Variants of an antibody Fv against a Helicobacter RelE family toxin

Our target was a type II toxin-antitoxin system RelE family toxin from Helicobacter: MSLGYKILINPKAKKQLQKLDFSLCQRIAKLFDTLQTIGNPRNKGKPLVANLAGFWRYRVGDWRIICEIVDSSNCIYVIDIRHRSEVYK

We started from this Fv, with VH and VL each numbered sequentially: VH: EVQLVQSGAEVKKPGASVKVSCKASGYTLIDFYIHWVRQAPGQGLEWIGGINPYQGFTFYRRKFQGRVTMTADTSTSTVYMELSSLRSEDTAVYYCARRASPFISGFAYWGQGTLVTVSS VL: DVQVTQSPSSLSASVGDRVTITCRSSQSIESEYLSQGLSWYLHKPGKAPQLLIYEVSNRASGVPDRFSGSGSGTDFTLTISSLQPEDFATYYCQQEDWFSSTFGQGTKVEIK

In silico complex, binder last:
């Protein structure tokens, strides 16, 4: 079985993840494990549009995990973690 | 409380295999990776690899690729590390370990260690 | 694989001394390098390793404040501000990524 994509977490997103409550951290970690093993990470989540076109979004509860999927290197870059209550401007 | 309890010491001959167990309690096994680390006499700590018990996904240091197999039994909350084609330099204390949180690095929890002795 | 090198390999010190151990990684911890972190451990014969510092500078639970970590990029330091009798041990740094880990070769701190 070959690995799919590798999750890479930028420093900002890593600090955001470290501040989340434990049960949410576990759920997000399980999502990341799934994304790295399912072959096609776009089988989960949805593309973002407008000013975030080209990015991909995953949801865990009320939280959104903003990623850039780079197929040429088989990497998923986690760039931001946002709560649903945050207003896009 | 989180505990990792390992199986007892083993004495093996060169060319044999050894299978060390690590029983987890105080948390749900599938929520955390289990890592394996060894220390040979007079040597430093050496990371061997790890397992995601949720899916059985494994990742090994290149040096051990082809000789190590890690497995998990969620029904008994136990992870196993099997090392084959044993050599005298595989004599070491073997530890299982776990992070404090999925996104916080560093092994906060360790098993008590399992001495594996390989001698003719 | 990431290489991690500690300096010195061993040192002799007295109770009350300030001790500094350095760790160099072959790969930088930069904003685009998603290394999970750099940690420091204390290890005594017959005991499991003890996590001292995680994420470069955070003390693990129960670790005395005489232990501190610092550094960035490829260069990291563990400092013991005033060595105590229980601090004579071997110290390891560790660099982790999501699916890999590398320990330094260790620094043995011995009584002078």
């Amino acid at each position: 079985m070959s690995l799919g994509y590798k999750i890479l977490i930028n420093p900002k997103a890593k600090k955001q993840l470290q501040k989340l409550d434990f049960s949410l951290c576990q759920r997000i970690a399980k999502l990341f494990d799934t994304l790295q093993t399912i072959g096609n990470p776009r089988n989960k989540g949805k593309p973002l549009v407008a000013n975030l076109a080209g990015f991909w979004r995953y949801r865990v509860g009320d939280w959104r995990i903003i990623c850039e999927i780079v197929d040429s290197s088989n990497c998923i870059y986690v760039i931001d973690i946002r709560h649903r209550s945050e207003v896009y401007k | 409380e989180v505990q990792l309890v390992q199986s007892g010491a083993e004495v093996k001959k060169p060319g044999a295999s050894v299978k060390v167990s690590c029983k987890a309690s105080g948390y749900t096994l599938i929520d955390f990776y289990i890592h394996w680390v060894r220390q040979a006499p007079g040597q430093g700590l050496e990371w061997i690899g790890g397992i995601n018990p949720y899916q059985g996904f494994t990742f090994y240091r290149r040096k051990f690729q082809g000789r190590v197999t890690m497995t998990a039994d969620t029904s008994t909350s136990t992870v196993y590390m099997e090392l084959s084609s044993l050599r005298s330099e595989d004599t070491a204390v073997y530890y299982c370990a776990r992070r404090a949180s999925p996104f916080i690095s560093g092994f906060a929890y360790w098993g008590q260690g399992t001495l594996v002795t390989v001698s003719s | 694989d990431v290489q991690v090198t500690q300096s010195p390999s061993s040192l002799s010190a007295s109770v009350g001394d300030r001790v500094t151990i350095t760790c160099r990684s072959s790969q930088s911890i930069e904003s685009e390098y998603l290394s999970q972190g750099l940690s420091w451990y204390l290890h005594k014969p017959g005991k499991a390793p003890q996590l001292l510092i995680y994420e470069v500078s955070n003390r693990a639970s129960g670790v005395p404040d005489r232990f501190s970590g610092s550094g960035s990029g490829t260069d990291f330091t563990l400092t013991i501000s005033s060595l105590q009798p229980e601090d004579f041990a071997t110290y390891y740094c560790q660099q982790e990524d999501w699916f890999s880990s590398t320990f330094g070769q260790g620094t043995k701190v011995e009584i002078k």

Every structure and every change in binding came from computation rather than measurement.

The first mutant, VH S101E + VL E30D, probably bound the target less tightly than the starting design. VH S101, in CDR-H3, had only grazed the target's F22, and VL E30, in CDR-L1, had no lasting partner. The mutant could not be placed reliably on the target. A charge beside an aromatic ring may have been unwelcome, but such sparse contacts explained little. The starting design remained the current lead.

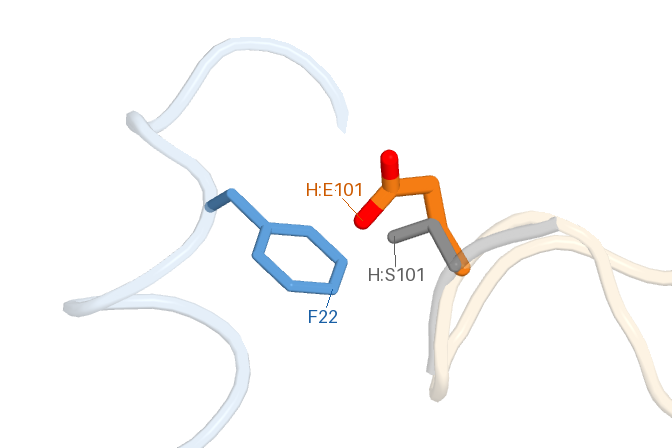
VH S101E overlaid on the starting pose near target F22, with the old side chain in gray, the new one in orange and the target in blue. Only one of the repeated predictions is pictured each time, with dashes for its possible hydrogen bonds; the text goes by what most predictions agree on, which may be fewer bonds.

VH Y33F was flagged for a possible loss of affinity. This CDR-H1 tyrosine had rested against the target's D33 and hydrogen-bonded to it, and with phenylalanine the binding mode became uncertain. Since the edit removed only a hydroxyl, the likely lesson was that the target's carboxylate needed a polar partner here.

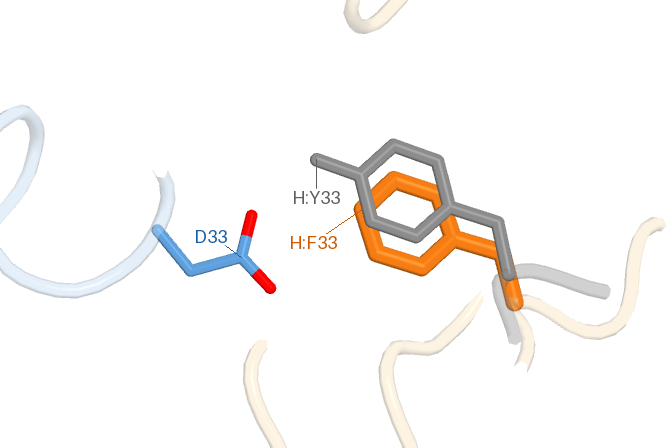
VH Y33F opposite target D33.

In the presence of VH Y33F + VH F57Y + VL G37L, predicted binding appeared diminished. The hydroxyl facing target D33 was missing again. VH F57, in CDR-H2, had lain against target L3 and T37, while VL G37, in CDR-L1, had made no consistent contact. No dependable complex emerged. Because VH Y33F had already hurt alone, we could say little about the other two edits.

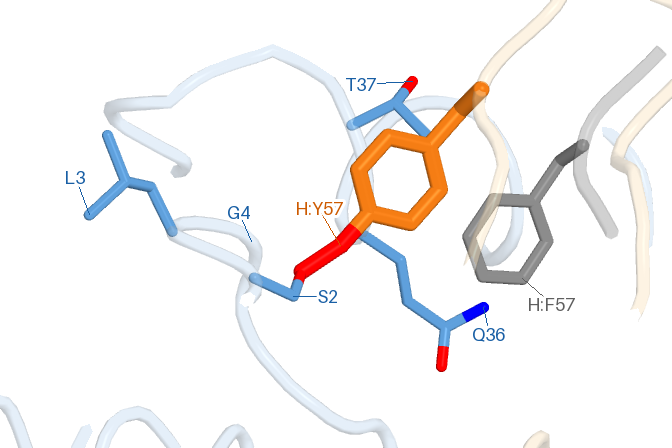
VH F57Y near target L3, Q36 and T37.

The VH F103R change seemed to hurt predicted binding. This CDR-H3 phenylalanine had nestled among the target's I9, L17, C25, I28, A29 and F32, with a backbone hydrogen bond to target Q18. The arginine mutant found no convincing fit, presumably because such a hydrophobic pocket offered nothing to compensate a buried charge.

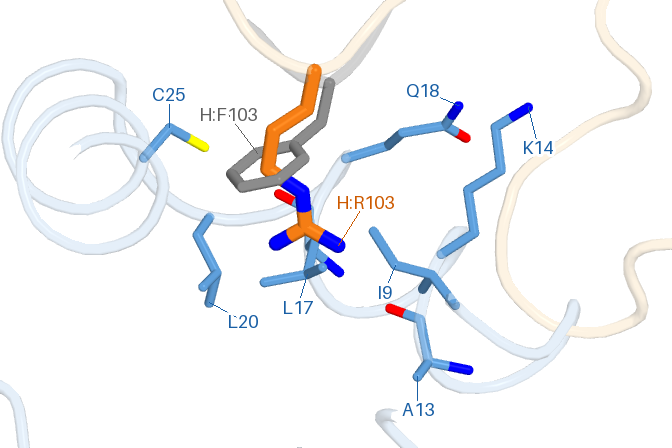
VH F103R overlaid on the starting pose, among target I9, L17, Q18 and C25.

For VH Y33N + VH S101T, the computed change in binding was about nil, so the current lead stayed. Asparagine only brushed target D33, losing the tyrosine's hydrogen bond, and threonine grazed target F22 as serine had. Meanwhile VL F99 came to rest on target D33. That new contact, or keeping a polar group at VH 33, may have cushioned the loss.

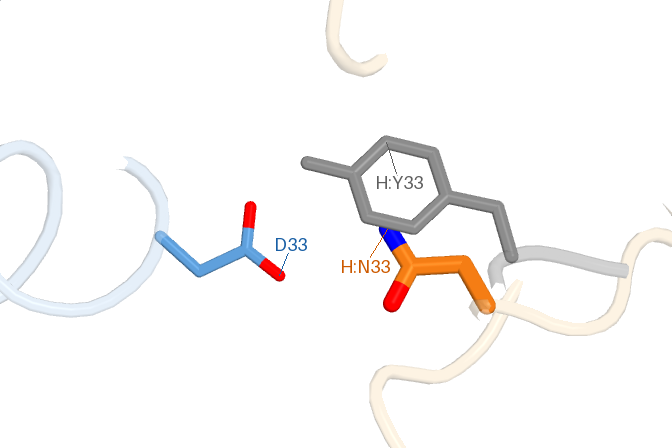
VH Y33N beside target D33.

VH Q55N probably left the antibody holding the target less tightly. The glutamine, in CDR-H2, had made only light contact with target D33, T34 and T37, yet shortening it by a methylene left the placement of the Fv in doubt. Reach may have mattered, although those faint contacts did not establish it.

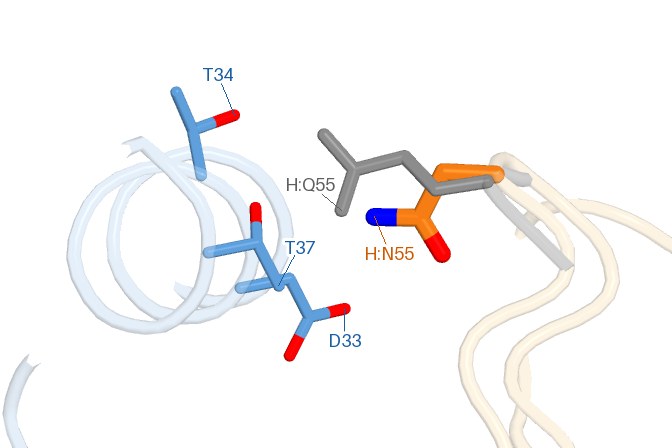
VH Q55N overlaid on the starting pose, near target D33, T34 and T37.

VH F103L drew a flag for a possible drop in affinity. Phenylalanine had filled the pocket around target L17, I28 and F32, whereas the leucine mutant had no well-defined position. Being hydrophobic was apparently insufficient, and the pocket seemed to prefer the size and flat face of a ring.

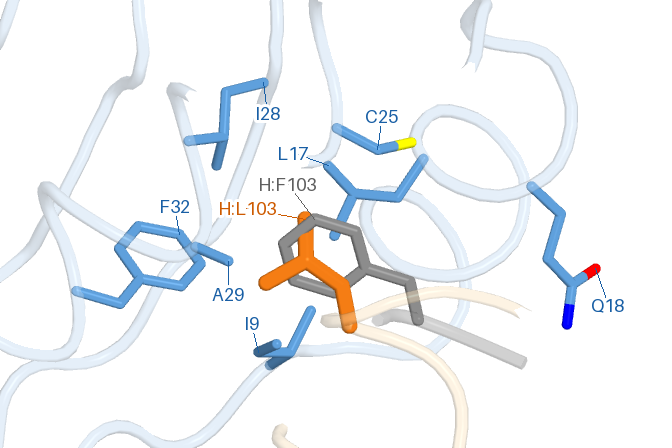
VH F103L among target I9, L17, C25, I28, A29 and F32.

With VH Q55S, modelled binding appeared weaker. Glutamine's glancing contacts with target D33, T34 and T37 gave way to an unresolved interface. Serine, like asparagine, was polar but shorter, which supported the inference that length counted at this position.

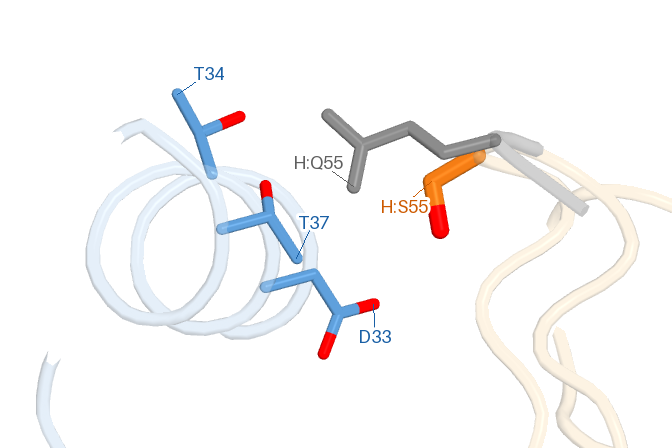
VH Q55S overlaid on the starting pose, beside target D33, T34 and T37.

The VL L34D + VL W98F pair seemed to hurt computed binding. VL L34, in CDR-L1, had leaned on target I9, and VL W98, in CDR-L3, on target I9 and F32. The new arrangement was too uncertain to read. Either a carboxylate near this hydrophobic surface or a smaller ring covering it could have been responsible.

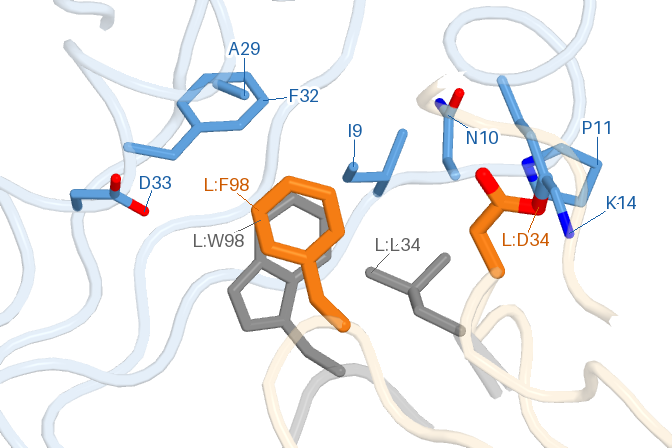
VL L34D + VL W98F near target I9, P11 and F32.

For VH I30T + VH F57R + VL L34G, the predicted change in binding was an increase, and this mutant became the current lead. In CDR-H1, threonine skimmed target K30 as isoleucine had. Arginine traded the ring's packing against target L3 and T37 for light contact with Q36 and T37, and glycine gave up leucine's contact with target I9. Elsewhere, VH I104 settled against target Q18, while VL W98 came away from target F32. These changes, mostly losses, did not explain the gain. Glycine might have let CDR-L1 relax, but no single edit could be credited.

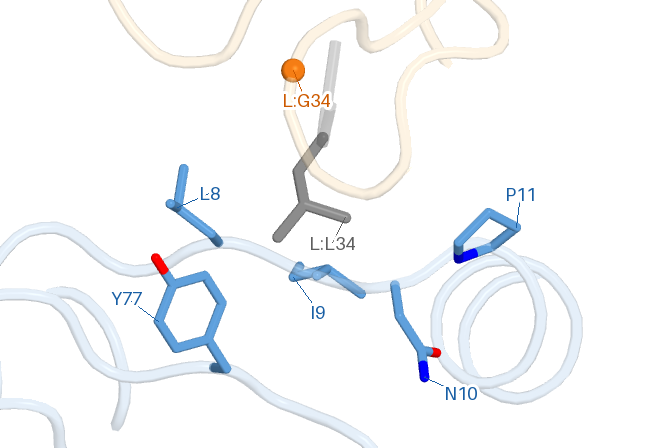
VL L34G near target L8, I9, P11 and Y77.

VH Y33K + VL F99S probably tightened binding, and both edits were carried into the current lead. Lysine replaced the tyrosine's hydrogen bond to target D33 with a salt bridge. In CDR-L3, phenylalanine had lain against target K6 and Q36, and serine now hydrogen-bonded to that glutamine. Each edit gave a polar target residue a complementary partner, so either or both could have helped.

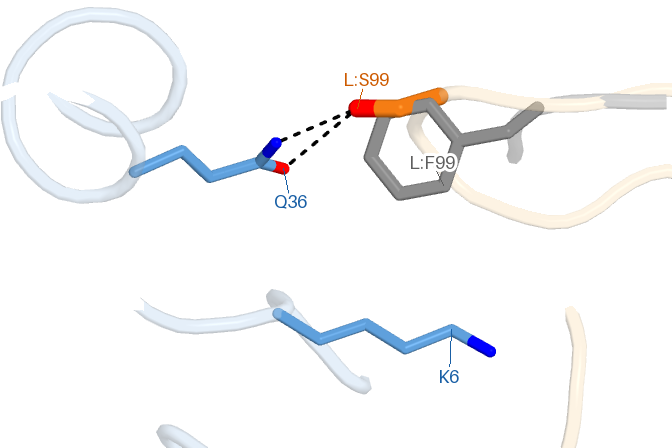
VL F99S beside target K6 and Q36.

The flag on VH N52Q + VL S99R was for a large predicted loss of affinity. VH N52, in CDR-H2, had sat against target D33 and hydrogen-bonded to it, while VL S99 had bonded to target Q36. With both side chains lengthened, no trustworthy complex formed. Short polar residues may already have spanned these gaps, leaving little room for longer ones.

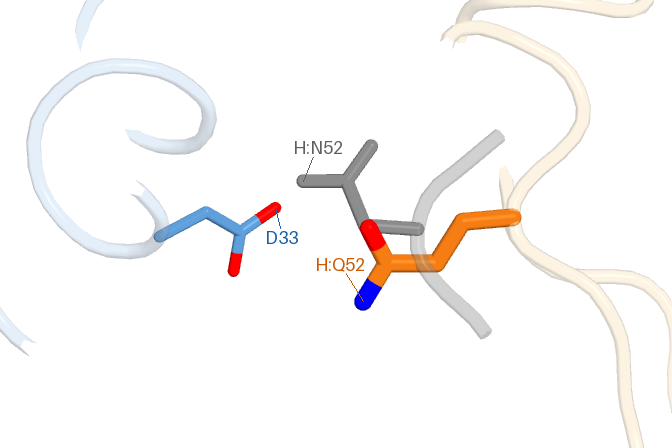
VH N52Q next to target D33.

In the presence of VH I104T, computed binding appeared essentially unaffected, and the edit was not kept. This CDR-H3 isoleucine had pressed against target Q18, which threonine scarcely reached, and VH P102 lost its contact with target A29. Neither contact seemed to contribute much.

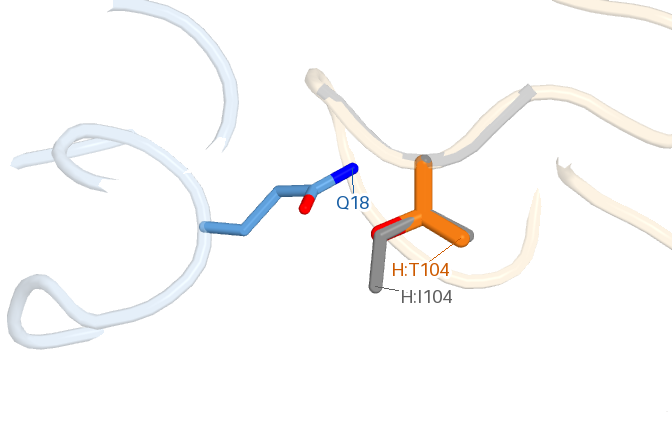
VH I104T beside target Q18.

The VH Y54T + VH F103L + VL D97E combination seemed to weaken predicted binding. Threonine, in CDR-H2, lost the tyrosine's packing against target K30. Leucine stayed in the hydrophobic pocket, but without the contact to target I9 or the backbone bond to target Q18. Glutamate, in CDR-L3, just reached target L8, where aspartate had lacked a regular partner. VH D31 also lost its salt bridge to target K30, VH P102 exchanged target A29 for F22, and VL W98 picked up target Q36. A less well filled pocket agreed with the result for VH F103L alone, though the other edits may have contributed.

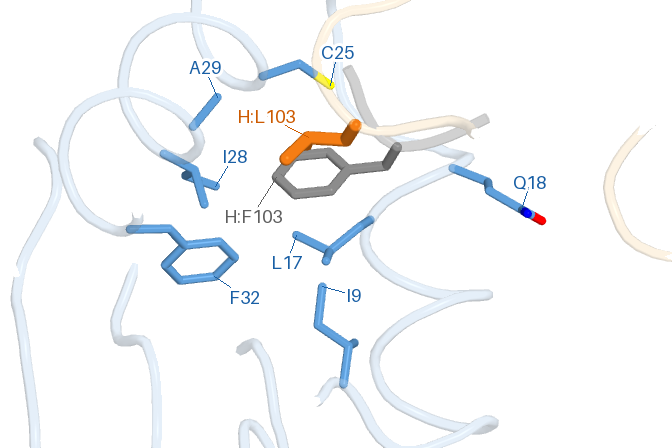
VH F103L with target I9, L17, Q18, I28 and F32.

For VH R57F, the computed change in binding was a large increase, making this mutant the current lead. The edit restored the starting residue. Arginine had by then rested only on target T37, whereas the ring lay across D33, T34 and T37 of that helix. VL S35 also gained a backbone-to-backbone hydrogen bond with target I9 and packing against target P11, while VH P102 left target A29. A flat ring apparently covered the helix better than a flexible, charged chain, which suggested that the earlier triple mutant had improved despite its arginine.

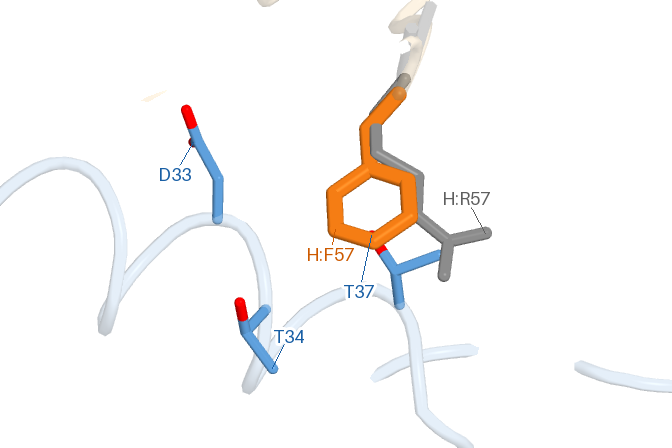
VH R57F against target D33, T34 and T37.

VL S99H probably loosened the antibody's hold. Like serine, histidine hydrogen-bonded to target Q36, and it added packing against target K6, I7 and Q36 and a bond to the backbone of target I7. The richer contacts did not account for the loss. Fitting in a larger ring may have carried a cost in strain or desolvation.

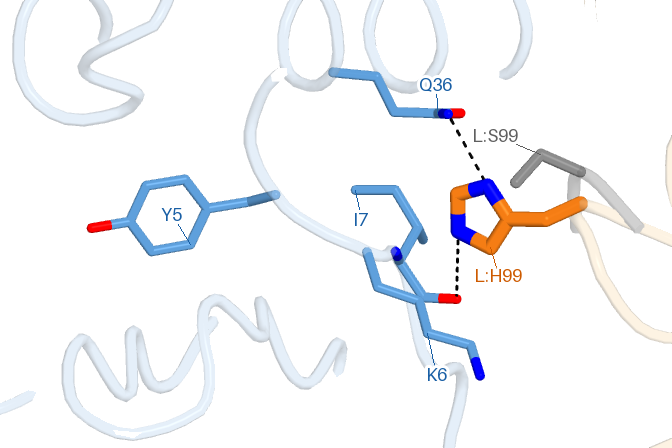
VL S99H among target Y5, K6, I7 and Q36.

VL E55L was flagged for a steep fall in predicted affinity. This CDR-L2 glutamate had formed a salt bridge with target K14, and with leucine the Fv could no longer be positioned with any certainty. Leucine offered the lysine no countercharge, so that pairing was probably an important anchor.

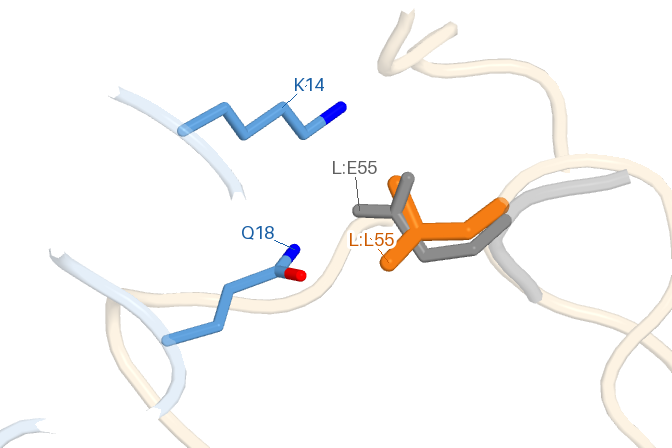
VL E55L overlaid on the current lead's pose, near target K14 and Q18.

The best design overall carried VH I30T + VH Y33K + VL L34G + VL F99S, with phenylalanine back at VH 57. Its interface was modelled with confidence, and it was predicted to bind far better than the start.

Its sequence was: VH: EVQLVQSGAEVKKPGASVKVSCKASGYTLTDFKIHWVRQAPGQGLEWIGGINPYQGFTFYRRKFQGRVTMTADTSTSTVYMELSSLRSEDTAVYYCARRASPFISGFAYWGQGTLVTVSS VL: DVQVTQSPSSLSASVGDRVTITCRSSQSIESEYGSQGLSWYLHKPGKAPQLLIYEVSNRASGVPDRFSGSGSGTDFTLTISSLQPEDFATYYCQQEDWSSSTFGQGTKVEIK

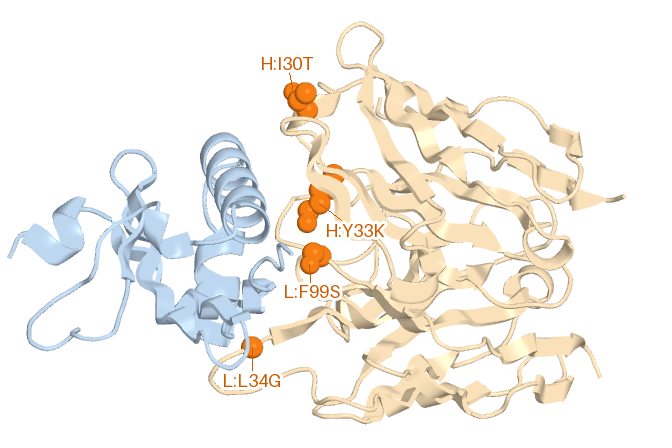
The final complex, with the target in pale blue, the Fv in pale orange and the side chains that differ from the start as orange spheres.

So what did this target want from a binder? The predictions favored an aromatic core surrounded by well-matched polar partners. Phenylalanine at VH 103 filled the target's pocket of I9, L17, C25, I28, A29 and F32, with tryptophan at VL 98 alongside, and phenylalanine at VH 57 covered the target helix at D33, T34 and T37.

Around that core, they favored an acid at VL 55 for target K14, and hydrogen-bond donors for target D33, supplied in the best design by VH K33, VH N52 and VL W98. Glutamine was preferred at VH 55, where it ultimately bonded to target T34 and the backbone of target K30, and a small polar serine suited VL 99, opposite target Q36. VH 104 was more forgiving.

The predictions argued against a charge or a smaller aliphatic side chain in the pocket, arginine at VH 57, phenylalanine at VH 33, shorter residues at VH 55, extra bulk at VL 99 and, especially, removing the countercharge for target K14. They seemed to reward a match in shape and charge more than the mere addition of contacts.